Mutating a nanobody against an oyster LRRNT domain-containing protein

The target was an LRRNT domain-containing protein from Crassostrea gigas, or possibly one domain of it.

Target sequence: MTTVACPAPCTCRPASSCTGTYVDCSYKGLKEVPTGIPKDTCWLVLRNNQISRIDNNTFKGLPQLEILLLYSNQITTIDNNAFAGLSQLNKLELSYNRITRIDNNTFAGLSRLNILCITRLRVNATCSSACVRTVKDVKKKWQDIQSHTKKEEANRYKRMIKHLRHI

Starting nanobody, numbered sequentially along the chain: QVQLVESGGGLVQAGGSLRLSCVVSGSVFNVDAMGWYRQAPGKQRELVAAIRSDGNTYYVDSVKGRFTISKDNAKKTVYLQMNSLKPEDTADYFCNLEILNPYVRMVWGQGTQVTVSS

Folding the sequences together gives this model.
């Protein structure tokens, strides 16, 4: 019998890749991030749900979070301080969402962020390699996104959407 | 290098069936899930079905009871059996692998078109 509090739609267990709890809420049709995620969670998987918004309180209280997988949701809105306080965050995956803009402060303070995937890619094997390159150079790409690239990220999304319509 | 090749798409009348196949070539490790996504013109790509490495399956509500995902590990192939097809199932269908090591890598096929006429 487990003594670990775990949100009902999720499964929780000791993480193998980081110190803390692994929480898997993937493929559950969730419209919101569940409440009650253990405070010691280091690996949180929310992929393939219907989440549309990440506000400032969504991940509050998860200071040990190192890996956050939010890809393949319906996110359009990420509040300015949505990831504030996640100083251990190393990997953030937001690909295959509906994000059209990113505020200057969205990734502020994430000094350990090594892997950031935020682009929407067209489906073929070559599109996945762009995400991998982003992963390898996250600190440099994060600086670029933060300083000069809001319009270029929007243009990249526009080009990807235009390419998808051509199919 | 990893490649995914889909086959089995085509034109079918409403109520009909198609079986999609996706053959995985190359060496791949730490696959967490294999799945099928679809994209209709002017719409976002959406998950249709997935089979996790532990054998658990997931289906989007609109295909439950009509579609079945399965895999053959010896043939490195994932299948999507699509029964009772409806015009709204018309889309490009894409095979996908999700690899976790220690970050996410998604590998995609080129897609196969499914057209369901009324």
């Amino acid at each position: 019998m487990t003594t670990v509090a775990c949100p009902a739609p999720c499964t929780c267990r000791p993480a193998s890749s980081c110190t803390g709890t692994y929480v898997d809420c993937s493929y559950k049709g969730l419209k919101e991030v569940p409440t009650g995620i253990p405070k010691d969670t280091c690996w949180l998987v929310l992929r393939n749900n219907q989440i549309s918004r990440i506000d400032n309180n969504t991940f509050k209280g998860l200071p040990q979070l190192e890996i956050l997988l939010l890809y393949s949701n319906q996110i359009t809105t990420i509040d300015n301080n949505a990831f504030a306080g996640l100083s251990q965050l190393n990997k953030l995956e937001l690909s295959y969402n509906r994000i059209t803009r990113i505020d200057n402060n969205t990734f502020a303070g994430l000094s350990r962020l090594n892997i950031l995937c935020i682009t929407r890619l067209r489906v073929n094997a070559t599109c996945s390699s762009a995400c991998v390159r982003t992963v390898k150079d996250v600190k440099k790409k994060w600086q670029d996104i933060q300083s000069h690239t809001k319009k270029e990220e929007a243009n990249r999304y526009k080009r990807m959407i235009k390419h998808l319509r051509h199919i | 290098q990893v490649q995914l090749v889909e086959s089995g798409g085509g034109l079918v009348q409403a109520g009909g069936s198609l079986r999609l196949s996706c053959v995985v070539s190359g060496s791949v490790f730490n696959v967490d899930a294999m799945g099928w996504y679809r994209q209709a013109p002017g719409k976002q790509r959406e998950l249709v079905a997935a089979i996790r490495s532990d054998g658990n399956t997931y289906y989007v509500d609109s295909v439950k009871g009509r579609f079945t995902i399965s895999k053959d590990n010896a043939k490195k192939t994932v299948y999507l059996q699509m029964n009772s097809l409806k015009p709204e199932d018309t889309a490009d269908y894409f095979c996908n692998l999700e690899i976790l090591n220690p970050y996410v890598r998604m590998v995609w096929g080129q897609g196969t078109q499914v057209t369901v006429s009324s």

All structures and changes in binding described here were computed predictions, and none was measured in the lab.

The first variant carried R52T in CDR2, and the modelled interface stayed about the same. The nanobody's Arg52 had formed a salt bridge with target Asp24 and rested against target Tyr27, but it also lay near the like charge of target Arg47. Threonine only grazed Arg47, and the pose shifted, bringing the nanobody's Tyr103 against target Cys117. Relief from repulsion may have offset the lost contacts. The starting design remained the best so far.

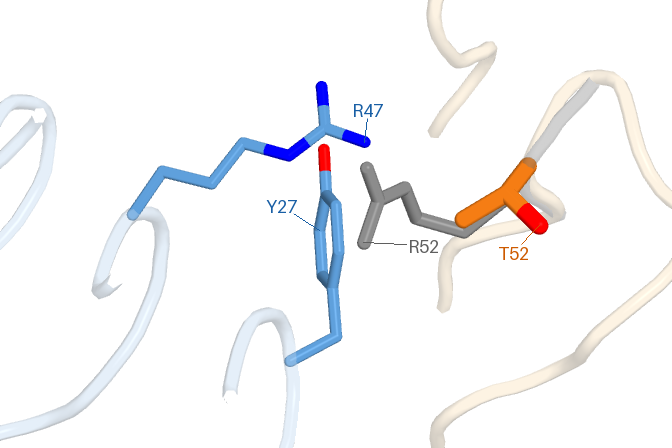
R52T near target Tyr27 and Arg47, with the old side chain in gray, the new one in orange and target residues in blue. Only one of the repeated predictions is pictured each time, with dashes for its possible hydrogen bonds; the text follows the consensus of the predictions, so the two can differ.

With D32Y in CDR1 and P102Y in CDR3, the modelled interface deteriorated. Asp32 had made a salt bridge with target Arg47, and the backbone of Pro102 a hydrogen bond to target Lys91. The variant could not be placed reliably, so its contacts offered no explanation, and neither mutation could be blamed alone.

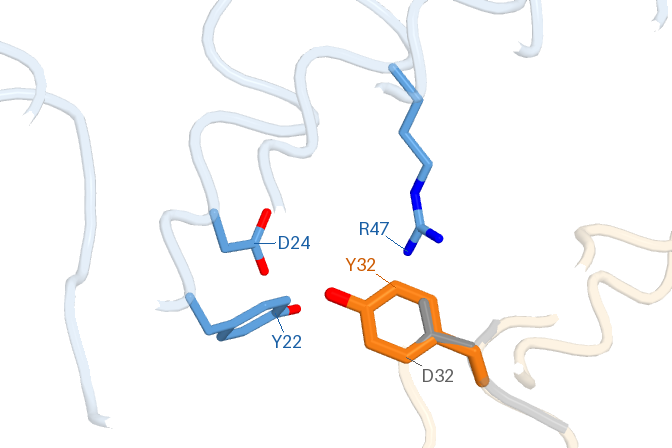
D32Y overlaid on the earlier pose, near target Tyr22, Asp24 and Arg47.

Y58R in CDR2 made the modelled interface deteriorate. Tyr58 had lain against target Tyr27, and no dependable pose emerged with arginine. Trading an aromatic ring for a positive charge plausibly suited this patch poorly, since target Lys28 and Arg47 were nearby.

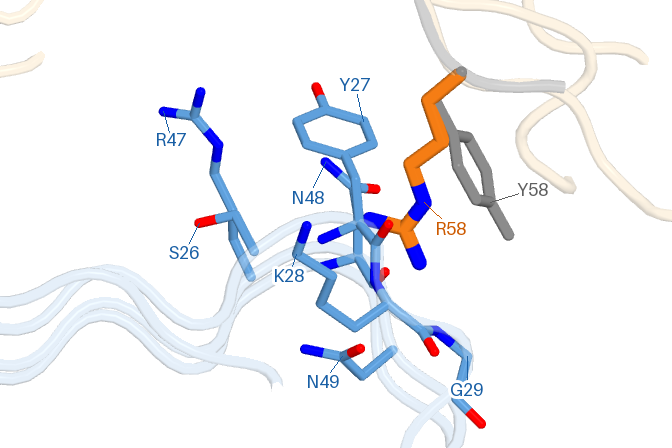
Y58R overlaid on the earlier pose, near target Tyr27, Lys28 and Arg47.

Next came E98R in CDR3, and the modelled interface deteriorated. Glu98 had hydrogen-bonded to target Tyr27, Asn48 and Tyr71 and formed a salt bridge with target Arg47. The new pose was uncertain, but reversing the charge probably disrupted this network and set two arginines against each other.

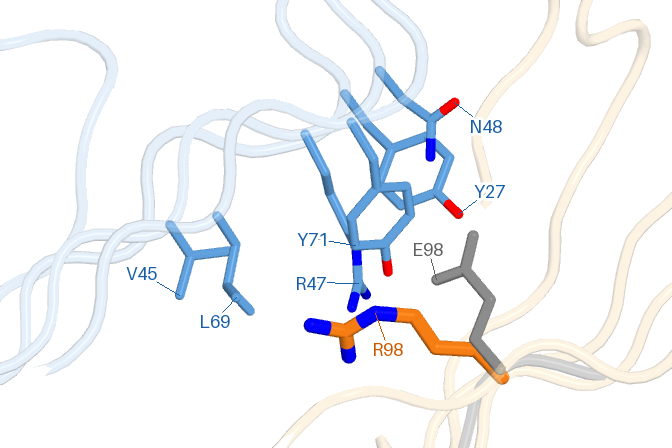
E98R overlaid on the earlier pose, among target Tyr27, Arg47, Asn48 and Tyr71.

Pairing E98P with Y103I also caused the modelled interface to deteriorate, leaving no trustworthy pose. Proline lacked the carboxylate behind the polar contacts of Glu98, while isoleucine replaced a ring that had touched target Lys91 and Ile115. Either loss could have mattered.

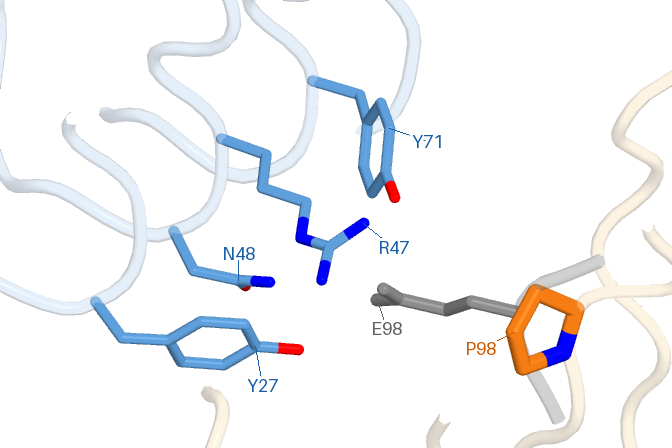
E98P overlaid on the earlier pose, among target Tyr27, Arg47, Asn48 and Tyr71.

Under the CDR2 mutations A50Y and Y58M, the modelled interface deteriorated. Ala50 and Tyr58 had both sat against target Tyr27. A bulky residue at position 50 may have crowded that ring, or methionine may have covered it less well, but the variant's placement was too uncertain to tell.

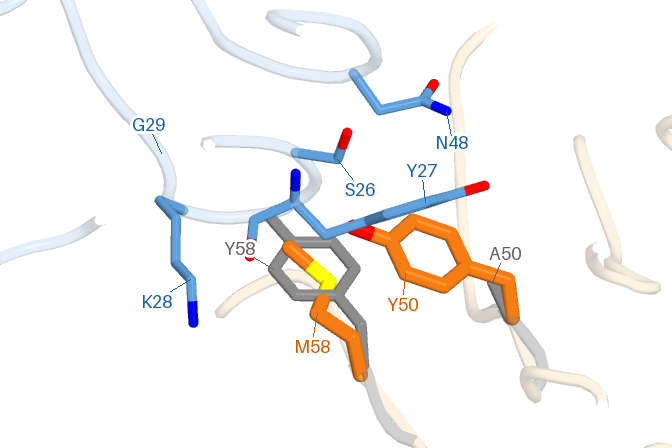
A50Y and Y58M overlaid on the earlier pose, near target Tyr27, Lys28 and Asn48.

The following variant combined E98W and P102Q, and its modelled interface deteriorated. No reliable pose was found. Tryptophan could not reproduce the salt bridge from Glu98 to target Arg47, and losing proline may have loosened the loop near target Lys91, although the two effects were not separated.

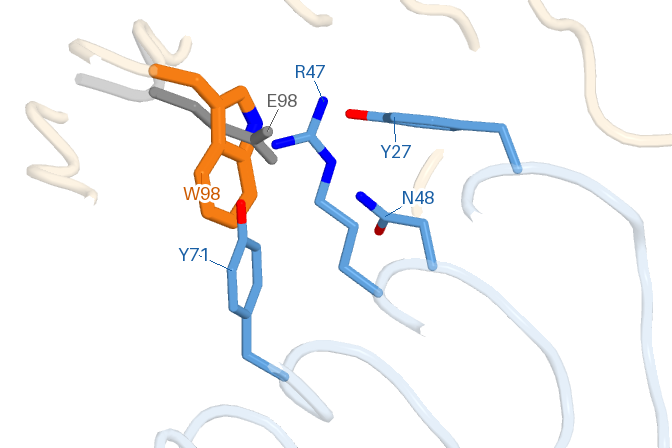
E98W overlaid on the earlier pose, among target Tyr27, Arg47, Asn48 and Tyr71.

With L100Y and M106Y in CDR3, the modelled interface improved. Leu100 had only brushed target Arg47 and Leu69, whereas Tyr100 lay against target Tyr71 and hydrogen-bonded to target Lys91. Met106 had contacted target Tyr71 and Tyr96. Its replacement kept the Tyr96 contact and added hydrogen bonds to target Asn48 and Ser72. Tyrosine offers both a ring and a hydroxyl, which probably suited this mixed aromatic and polar surface.

The pose also shifted. The nanobody's Gln44 gained a hydrogen bond to target Arg98, its Tyr58 reached target Lys28 and its Val104 reached target Tyr96, while its Asp32 lost the salt bridge with target Arg47. The gain could not be assigned to either mutation alone, and both were carried forward in the best design so far.

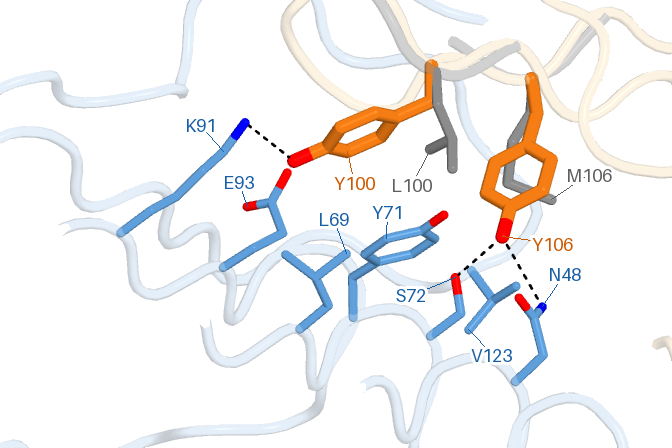
L100Y and M106Y in the new pose, near target Asn48, Tyr71, Ser72 and Lys91.

When Y103F and V104S were added to that design, the modelled interface deteriorated sharply. Tyr103 had rested on target Cys117 and Cys131, and Val104 on target Tyr71 and Tyr96. The variant had no dependable pose. Small, polar serine may have been a poor partner for the two rings, though the missing hydroxyl at position 103 could also have contributed.

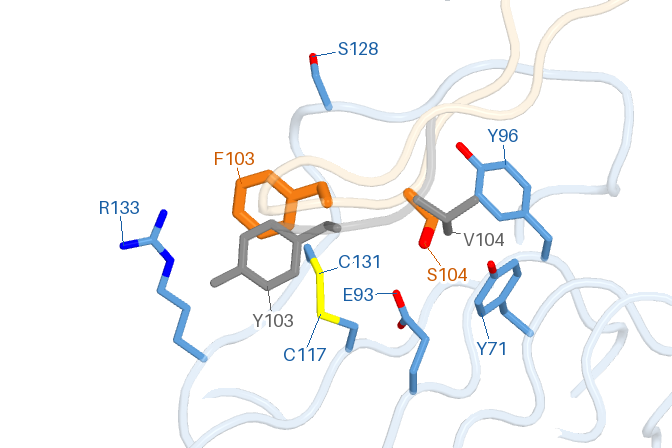
Y103F and V104S overlaid on the earlier pose, near target Tyr71, Tyr96, Cys117 and Cys131.

R52Q in CDR2 improved the modelled interface. Glutamine gave up the salt bridge with target Asp24 but stayed against target Tyr27, and it replaced the like-charge approach to target Arg47 with a hydrogen bond. Threonine, tried in the starting design, had also removed the charge but had lost the Tyr27 contact, suggesting that a neutral side chain needed enough reach to help. This variant became the best design so far.

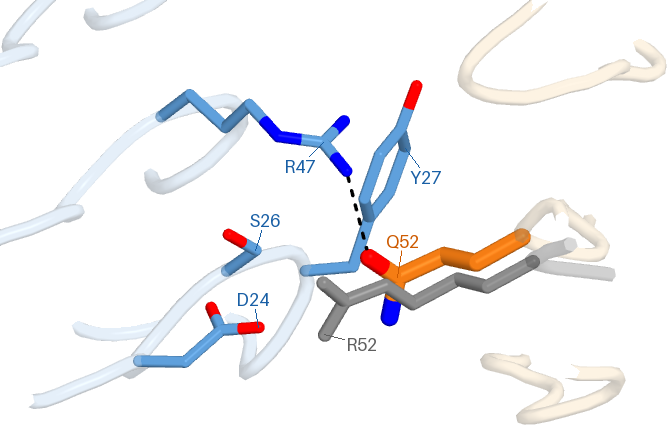
R52Q beside target Asp24, Ser26, Tyr27 and Arg47.

The next variant carried Y58D and R105T, and the modelled interface deteriorated. Tyr58 had covered target Tyr27, Lys28 and Gly29. Aspartate kept the Tyr27 contact and formed a salt bridge with Lys28, which perhaps did not repay the loss of the broad ring. The nanobody's position 105 hardly met target Tyr96 before or after, but an effect there could not be excluded.

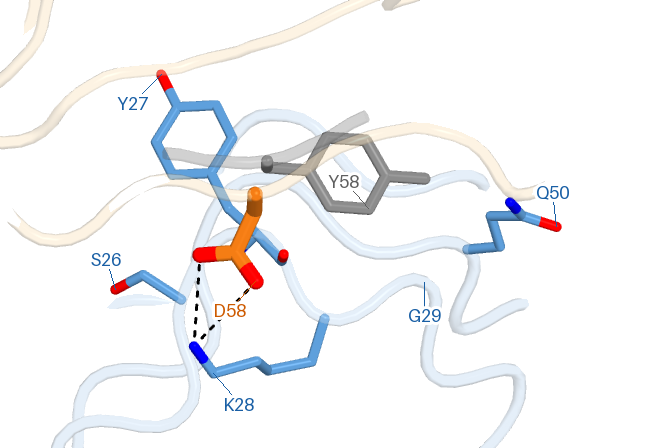
Y58D beside target Tyr27, Lys28 and Gly29.

With E98G alone, the modelled interface deteriorated greatly, and the nanobody could not be placed with confidence. Glycine removed the side chain that had paired with target Arg47 and hydrogen-bonded to target Tyr27 and Tyr71. Because it added neither bulk nor positive charge, the result pointed to a need for the glutamate itself, although extra backbone flexibility may have played a part.

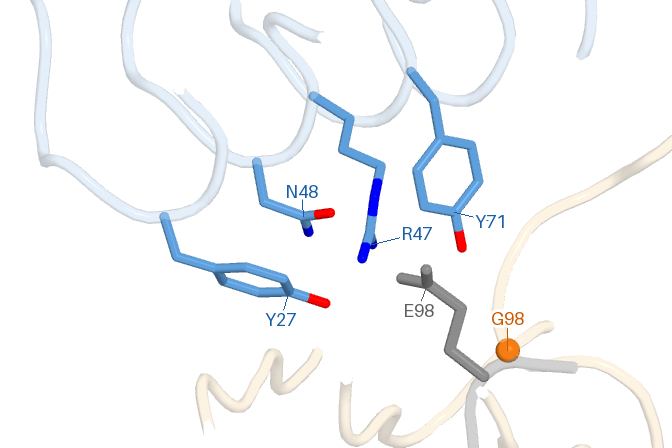
E98G overlaid on the earlier pose, among target Tyr27, Arg47, Asn48 and Tyr71.

Y58N together with Y103L led the modelled interface to deteriorate. Asn58 still touched target Tyr27 and hydrogen-bonded to target Lys28, but no longer covered Gly29. Tyr103 had contacted target Cys117 and Cys131 and hydrogen-bonded to target Arg133, while leucine retained only Cys131. A new backbone hydrogen bond between the nanobody's Val104 and target Tyr96 apparently did not compensate for losing the two tyrosines.

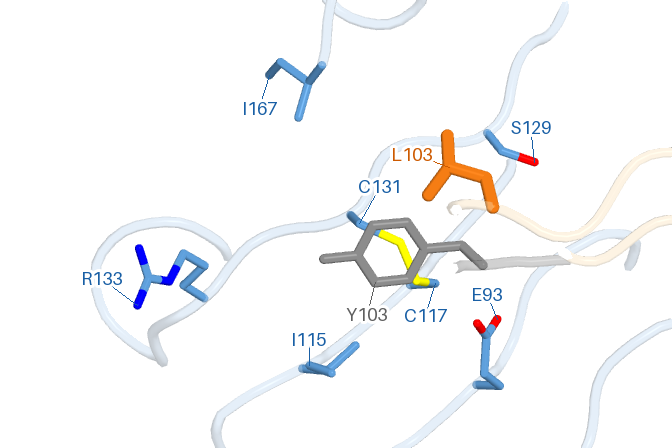
Y103L near target Cys117, Cys131 and Arg133.

D32A in CDR1 and N56D in CDR2 came next, and the modelled interface improved. Asp32 had by then only skimmed target Arg47 and Tyr71, and alanine likewise just grazed Arg47. Asn56 had had no steady contact, whereas Asp56 formed a salt bridge with target Lys28, with the nanobody's Tyr58 still in place. In CDR3, Glu98 regained its hydrogen bond to target Asn48 while packing less against Arg47, Tyr100 reached target Leu69, and the Pro102 backbone bonded to target Lys91. The new charge pair was a plausible cause, but neither mutation was tested alone. Both entered the best design so far.

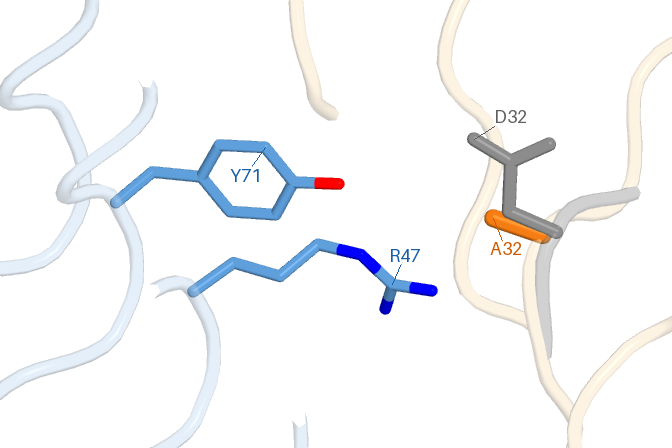
D32A near target Arg47 and Tyr71.

After A32G, the modelled interface deteriorated markedly. Both residues made only glancing contact with target Arg47, so the local contacts did not explain the result. Farther away, the nanobody's Glu98 lost its hydrogen bonds to target Tyr27 and Asn48, and its Tyr100 left target Leu69 while gaining a hydrogen bond to target Tyr71. Glycine may have loosened CDR1 and disturbed the neighboring CDR3.

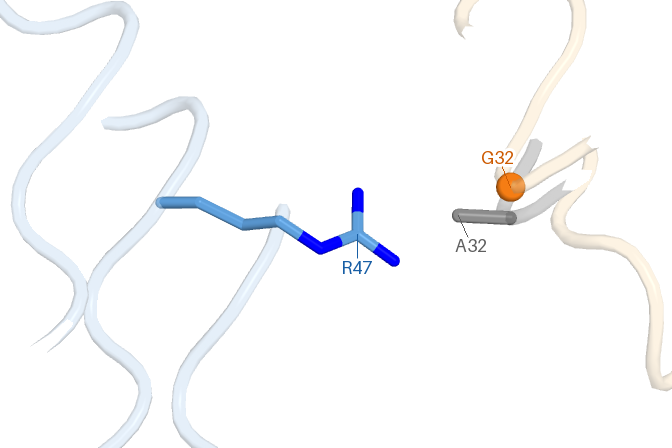
A32G near target Arg47.

The best design overall therefore carried D32A, R52Q, N56D, L100Y and M106Y. Its modelled interface was greatly improved over the start, and was predicted with moderate confidence.

Final sequence: QVQLVESGGGLVQAGGSLRLSCVVSGSVFNVAAMGWYRQAPGKQRELVAAIQSDGDTYYVDSVKGRFTISKDNAKKTVYLQMNSLKPEDTADYFCNLEIYNPYVRYVWGQGTQVTVSS

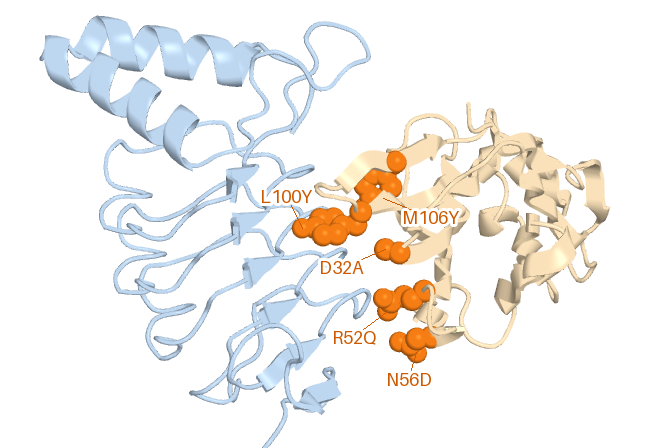
The final complex, with the target in pale blue, the nanobody in pale orange and the side chains that differ from the start as orange spheres.

Taken together, the predictions favored a glutamate at nanobody position 98, linking target Tyr27, Arg47, Asn48 and Tyr71. Around it they favored tyrosines at 100 and 106, whose rings met target Tyr71 and Tyr96 and which hydrogen-bonded to target Lys91, Asn48 and Ser72, along with retention of the nanobody's Tyr103 and Val104. In CDR2, the preferred arrangement surrounded target Tyr27 with a small Ala50, a neutral, hydrogen-bonding Gln52 and an aromatic Tyr58, while an acidic Asp56 paired with target Lys28. Alanine served at nanobody position 32. The predictions argued against replacing Glu98, placing positive charge near target Arg47 or introducing glycine at position 32, and every variant that gave up the ring at position 58 fared worse.